Biochemist: The target is the Gossypium disease resistance protein At3g14460: MLKKLAIWNCLVLECIAQDFYETNNLVSIHISNTQNIKSLPRGLDKLSHLQEIKVYGCPSLVSFEERGLPTANLRVFWIQGCKNFRALPKYINNFTLLRLLKVWKCSADISFPEEGFPTNLTSLAISNAPKIYTSLVEWGFNRLTSLQQLTITGEGSSHVVSFPEEAIGMMLPPSLTEVVIYNFGNLEFMCSKGLQHLTSLQQLTICNCPKLASLPEKDMLLSLEKLDISYCRSLKEGCSRGVKRKPQPLKAILAKNSGELQLICFSLFDLVKRMGF

The starting design is a 93-residue minibinder: GEEEKRKEREEDVKAAKEILKKVKKIDESMKNYEKNLKEIIEKLEKNLDDDDALDELYDLLDAMYKYLKHDGPYGEGAKEKKEVIEIIEKNFM

The predicted pose of the binder on its target:
Amino acid sequence: MLKKLAIWNCLVLECIAQDFYETNNLVSIHISNTQNIKSLPRGLDKLSHLQEIKVYGCPSLVSFEERGLPTANLRVFWIQGCKNFRALPKYINNFTLLRLLKVWKCSADISFPEEGFPTNLTSLAISNAPKIYTSLVEWGFNRLTSLQQLTITGEGSSHVVSFPEEAIGMMLPPSLTEVVIYNFGNLEFMCSKGLQHLTSLQQLTICNCPKLASLPEKDMLLSLEKLDISYCRSLKEGCSRGVKRKPQPLKAILAKNSGELQLICFSLFDLVKRMGF
Amino acid sequence: GEEEKRKEREEDVKAAKEILKKVKKIDESMKNYEKNLKEIIEKLEKNLDDDDALDELYDLLDAMYKYLKHDGPYGEGAKEKKEVIEIIEKNFM
């Protein structure tokens, strides 16, 4: 019985055969670096055992078919590097078992689904999706009451000068244990009041935010298990020159691969091994 | 010793230059990383004993590594992303 479908580096494949009826036991679909695939097979909504859909680097993929995806068991929806993909499933809010949603470096025009996100998500990662970010602020991040991990990159969001953006009503869900932000080009400060509401927060990562001029409040920092601030150039310039930043040996830092780092490596080889391929 | 320390810095700058060549071919998200890496390399070429520039190099490479590991070898510049990760792992880990 076929449980996994994996396609990678298939340059000539434009579609998957629709008479693939032995797929009724599929648990996982993974498609990687397939340049000409324009659509997934029809009837995916009938795959009652499907738990994971992962699609990487498929530039011809624009959307999924309107009949959509199975709502019964889907736990992971991961789309990354599909530069023309601009439409999430219309009814994604009905995916009540969905735990991980990643929308990473797809079309900058990708929009927030009209009915919102499923509220049982535990992990959300968005990159190059400024419309989704803005709509999440308006819809209410705090409606994601089970969210534990949030990862956001700042591309296309040049208006963001503080995080969380408390002045416009941004409220992060208090269930968060980890927040990771990358590449916010105009971020100037962290809003301490917005962060203080995150009583479960254990790890904060801030990476390549060149205008960030101050750290979060000291009391908040002391409550974290891990604070990782990397390459925030204005923090160095805002510090007293009488206290030189102590160098850490990069080789020792990068050799650190403990459970304190919550980021998962998604190399092509790692994915093939995890898929049992 | 002083000679071994200087030789290590020379090797780090060489690896950073290899990284710079590949970063140029990845995608728009790397534009800020590329610009800053070039500036740091130029400072170290003028003065290899510039401890602040060396600290900045390691900080930038750490930030680049974390971002690229999360970004993964998918989409535009996938080959170059993998190569940069490998150079960092080999020479700085």

Where do they meet?

Structural biologist: Every structure and binding outcome here is predicted, with nothing measured. The binder lays helices 2 and 3 across the target's strands and loops. Helix 3 runs from target Tyr231 and Arg233, past Ser230 and Asp228, to Trp104 and Lys105, while helix 2 reaches target Asn183 and Asn208. Each mutant is compared with the baseline, the best design so far.

Biochemist: Take Leu60 to Thr with Gly72 to Ile. Does binding drop?

Structural biologist: Yes, predicted binding drops sharply, so both are discarded. Leu60 in helix 3 rests against target Tyr231, while loop residue Gly72 has no stable partner. The mutant cannot be placed reliably. Threonine may cover the ring poorly, or isoleucine may strain the loop.

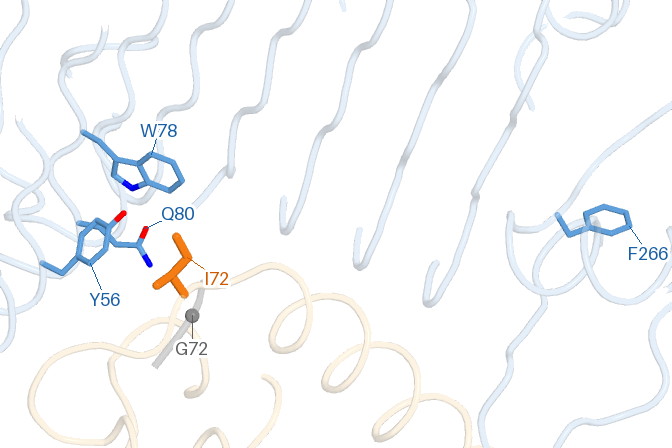
Gly72 to Ile, with the old residue gray, the new orange, and target Tyr56, Trp78, Gln80 and Phe266 blue. Dashes in these pictures mark polar contacts in a single prediction; the text follows the consensus of the predictions, so the two can differ.

Biochemist: Does Ile40 to Met with Lys66 to Glu improve binding?

Structural biologist: No, predicted binding worsens, and the baseline stays. Lys66 in helix 3 forms a salt bridge with target Asp228 and a hydrogen bond with Ser230. Glutamate, perhaps repelled by Asp228, pairs with target Lys251 in a shifted pose. Position 40 loses only a glancing contact with target Tyr231.

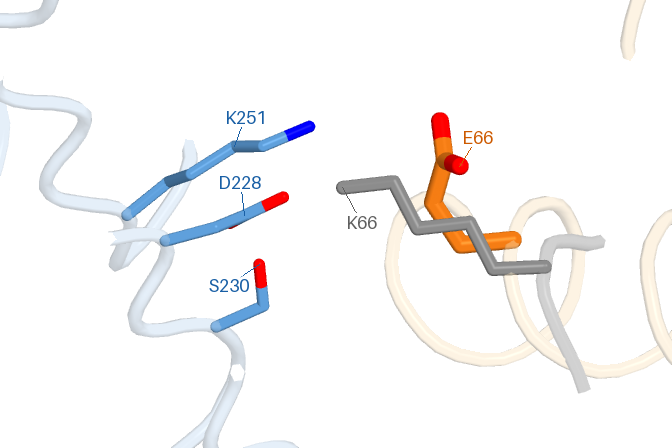
Lys66 to Glu, beside target Asp228, Ser230 and Lys251.

Biochemist: With His70 to Phe and Tyr74 to His, is binding tightened or loosened?

Structural biologist: Tightened, by the look of the prediction, and both enter the baseline. Position 70 in helix 3 loses a backbone hydrogen bond to target Lys102 but adds Tyr182 to its packing against Trp104 and Thr151. A nonpolar ring plausibly suits that aromatic patch. In the loop, His74 leans on target Tyr56 as tyrosine does.

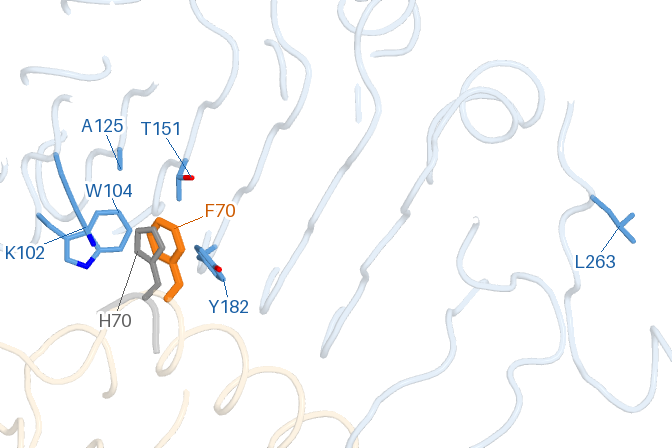
His70 to Phe, among target Lys102, Trp104, Thr151 and Tyr182.

Biochemist: What are Glu8 to Tyr and Tyr33 to Phe likely to do?

Structural biologist: Greatly diminish predicted binding, so neither stays. In helix 2, Phe33 still touches target Asn208 but loses tyrosine's hydrogen bond and packing with Asn183, and the pose moves. Position 8 in helix 1 has no steady contact either way, yet could share the blame.

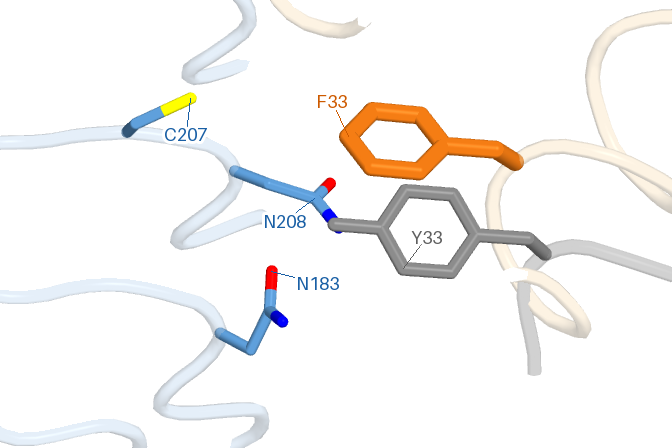
Tyr33 to Phe, near target Asn183, Cys207 and Asn208.

Biochemist: Is Ala63 to Pro with Asp71 to Thr favourable or unfavourable?

Structural biologist: Strongly unfavourable in the prediction, and both are rejected. Ala63 sits against target Ser230 and Tyr231. Asp71 pairs with target Lys105 and hydrogen-bonds to Trp104 and, through backbone, Gln80. No trustworthy pose emerges for the mutant. Proline probably disrupts helix 3, and threonine lacks the charge for that salt bridge.

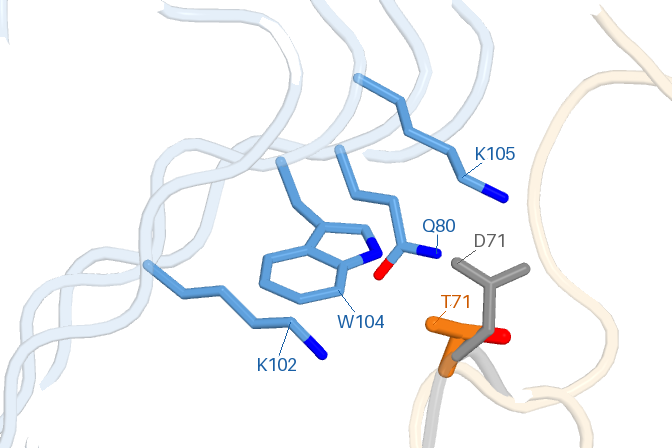
Asp71 to Thr, overlaid on the earlier pose, with target Gln80, Trp104 and Lys105.

Biochemist: Does binding rise after Gly75 to Asn and Phe92 to Glu?

Structural biologist: No, it is predicted to fall, leaving the baseline unchanged. Loop residue Gly75 grazes target Asn33 and Gly57; in a shifted pose, asparagine hydrogen-bonds to target Gln80 and touches Gly81. Position 92 in helix 4 stays unengaged. These contacts don't explain the decline.

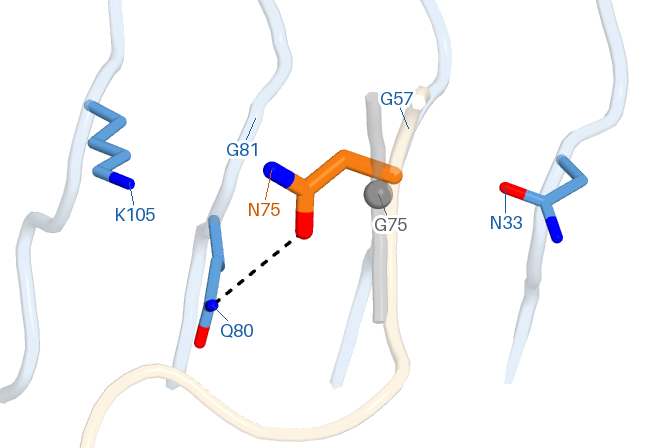
Gly75 to Asn, with target Asn33, Gly57, Gln80 and Gly81.

Biochemist: Judge Asp59 to Ser with Ile88 to Lys. Does binding drop?

Structural biologist: Yes, modelled binding drops steeply, and neither is kept. Ser59 in helix 3 retains the hydrogen bond to target Tyr231's backbone but loses the packing, and the binder sits differently. Position 88 has no lasting target contact, though lysine there might unsettle helix 4's packing within the binder.

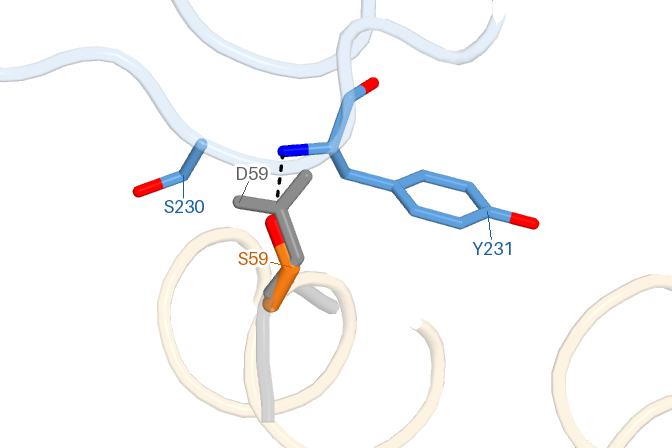
Asp59 to Ser, with the old binder overlaid on the new pose, beside target Ser230 and Tyr231.

Biochemist: Does Tyr33 to Leu with Glu39 to Lys improve binding?

Structural biologist: Yes, in the prediction, and this becomes the baseline. Leu33 gives up target Asn183 but nestles against Asn208 and Tyr231. As the pose adjusts, binder Asn32 hydrogen-bonds to target Asn208, binder Tyr67 meets target Trp104, and binder Lys43 no longer crowds the like-charged target Arg233. Those changes may outweigh the loss. Position 39 has no steady partner, but its contribution can't be separated.

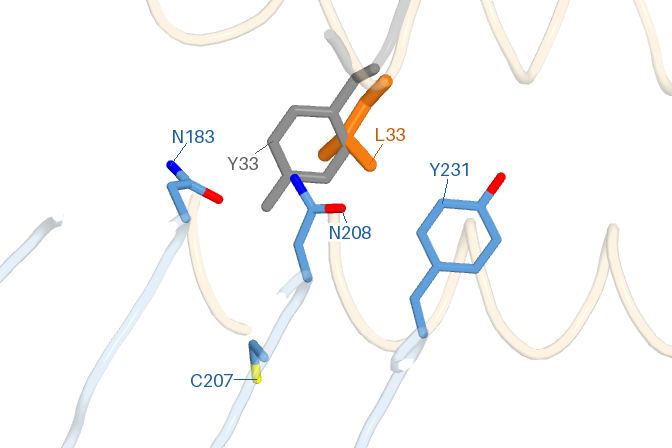
Tyr33 to Leu, near target Asn183, Asn208 and Tyr231.

Biochemist: With Asp52 to Glu and Phe70 to Gln, is binding tightened or loosened?

Structural biologist: Seemingly neither, as modelled, so the baseline stands. Gln70 keeps target Trp104 and the backbone bond to Lys102, exchanging its other packing, including Ala125 and Thr151, for Tyr182. A new salt bridge from binder Asp59 to target Arg233 may compensate. Position 52 remains unengaged.

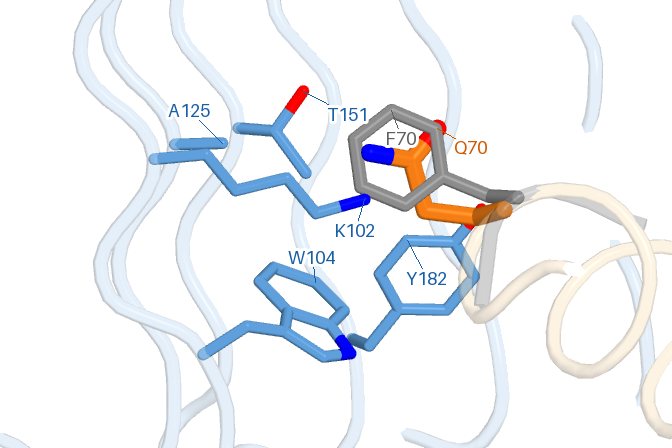
Phe70 to Gln, among target Trp104, Ala125, Thr151 and Tyr182.

Biochemist: What are His74 to Leu and Phe92 to Arg likely to do?

Structural biologist: Likely nothing to predicted binding, and neither is adopted. Leu74 keeps target Tyr56 and adds Trp8, suggesting a ring is optional here, while binder Ser29 loses its hydrogen bond to target Lys105. Position 92 again finds no partner.

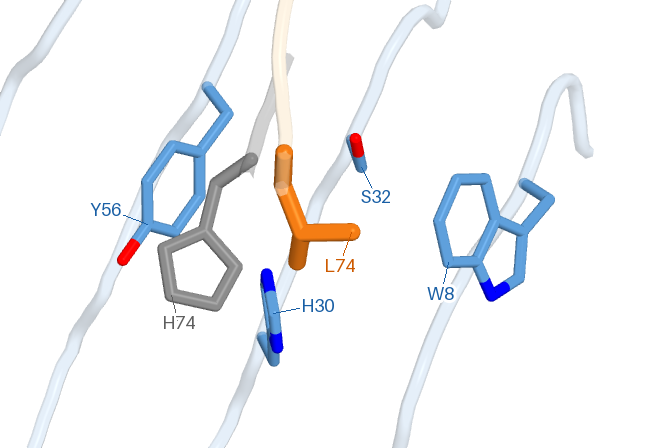
His74 to Leu, beside target Trp8 and Tyr56.

Biochemist: Is Asn32 to Thr with Leu33 to Tyr favourable or unfavourable?

Structural biologist: Favourable for predicted binding, and both join the baseline. Thr32 preserves the hydrogen bond to target Asn208, while Tyr33 leaves target Tyr231 and regains its bond to Asn183. Target Arg233 switches its salt bridge from binder Glu56 to Asp59. Since both directions of the swap at 33 accompany gains, the surrounding substitutions probably matter.

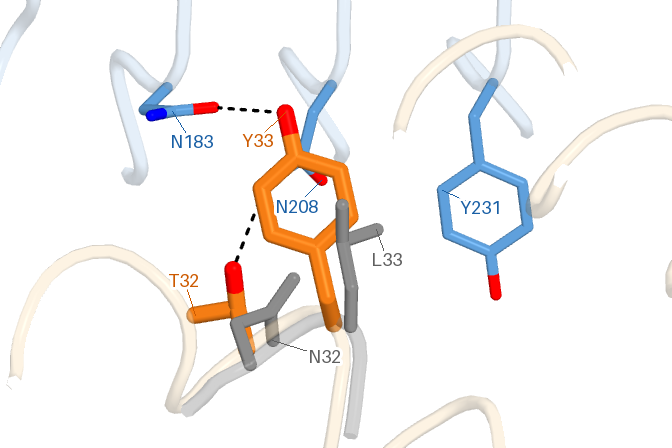
Asn32 to Thr and Leu33 to Tyr, with target Asn183, Asn208 and Tyr231.

Biochemist: Does binding rise after Tyr58 to Ala and Tyr67 to Glu?

Structural biologist: No, computed binding falls a long way, so both helix 3 tyrosines stay. Tyr67 hydrogen-bonds to target Lys105 and lies against Tyr182, whereas glutamate only brushes them. Binder Thr32 and Tyr33 also lose their hydrogen bonds, so the ring may help seat the interface. Ala58 loses faint contacts with target Lys244 and Arg245.

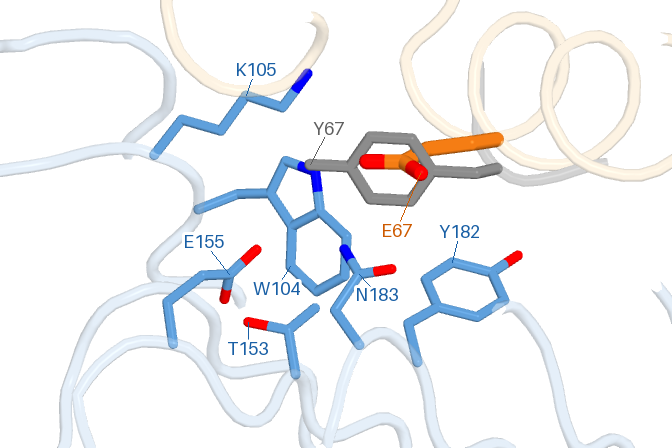
Tyr67 to Glu, near target Lys105, Glu155, Tyr182 and Asn183.

Biochemist: Judge Tyr58 to Asn with Phe92 to Tyr. Does binding drop?

Structural biologist: No, it holds about steady in the prediction, and the baseline remains. Asn58 sheds the same faint contacts, position 92 still makes none, and binder His74 picks up target Trp8. That suggests the previous mutant suffers mainly at position 67.

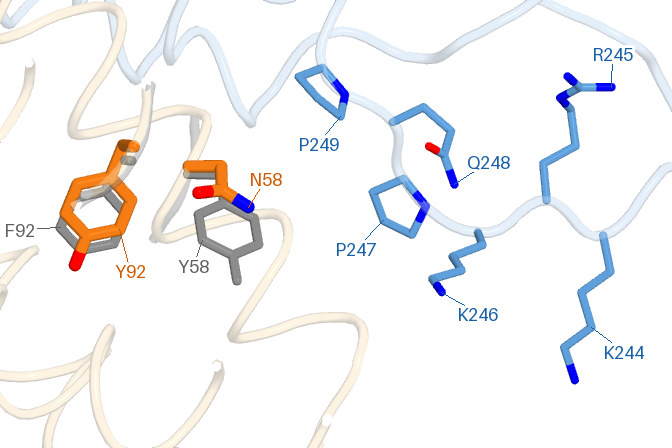
Tyr58 to Asn and Phe92 to Tyr, with the target stretch from Lys244 to Pro249.

Biochemist: Does Glu56 to Lys with Tyr67 to Phe improve binding?

Structural biologist: No, it is expected to weaken binding, and both are dropped. Glu56 in helix 3 hydrogen-bonds to target Tyr231 and presses against it and Arg233. Lysine hardly reaches either, perhaps repelled by the arginine. Phe67 touches target Lys105 and Tyr182 but lacks the hydroxyl that bonds to Lys105. Either loss could matter.

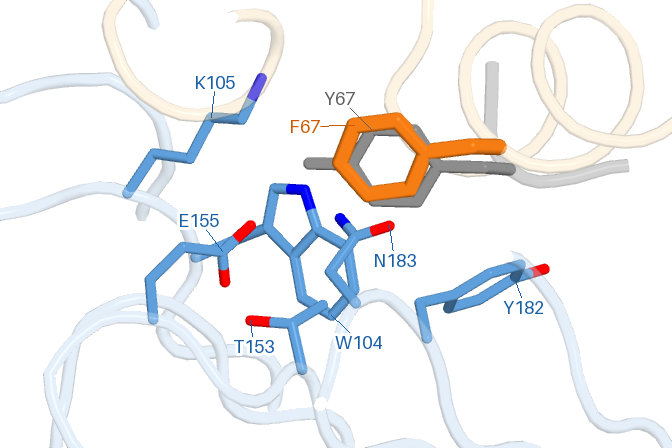
Tyr67 to Phe, beside target Trp104, Lys105 and Tyr182.

Biochemist: Which design comes out best?

Structural biologist: The one carrying Asn32 to Thr, Glu39 to Lys, His70 to Phe and Tyr74 to His: GEEEKRKEREEDVKAAKEILKKVKKIDESMKTYEKNLKKIIEKLEKNLDDDDALDELYDLLDAMYKYLKFDGPHGEGAKEKKEVIEIIEKNFM

It is predicted to bind far better than the start, with a confidently modelled interface.

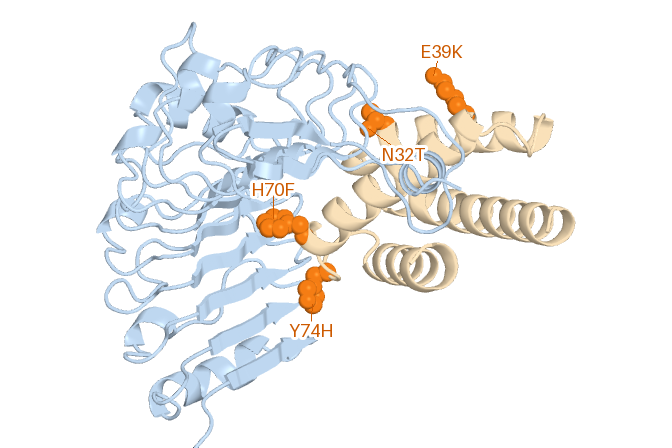
The final complex, with the target pale blue, the binder pale orange and the changed side chains as orange spheres.

Biochemist: What does this target want from a binder?

Structural biologist: The predictions favour matched charges: binder Asp27 and Asp71 at target Lys105, binder Lys66 at target Asp228, binder Glu56 and Asp59 near target Arg233, and binder Glu8 at target Arg245. They also favour Leu60 against target Tyr231, a small Ala63 against target Ser230, and Tyr67 and Phe70 over the target's Trp104 and Tyr182 patch. Binder Thr32 and Tyr33 supply hydrogen bonds to the target's asparagines.

Binder positions 58, 70 and 74 appear to tolerate some variety. The predictions discourage reversing the charge at 56 or 66, removing it at 59 or 71, replacing the ring at 67 with an acid, and putting proline in helix 3. Because the substitutions come in pairs, each preference remains an inference.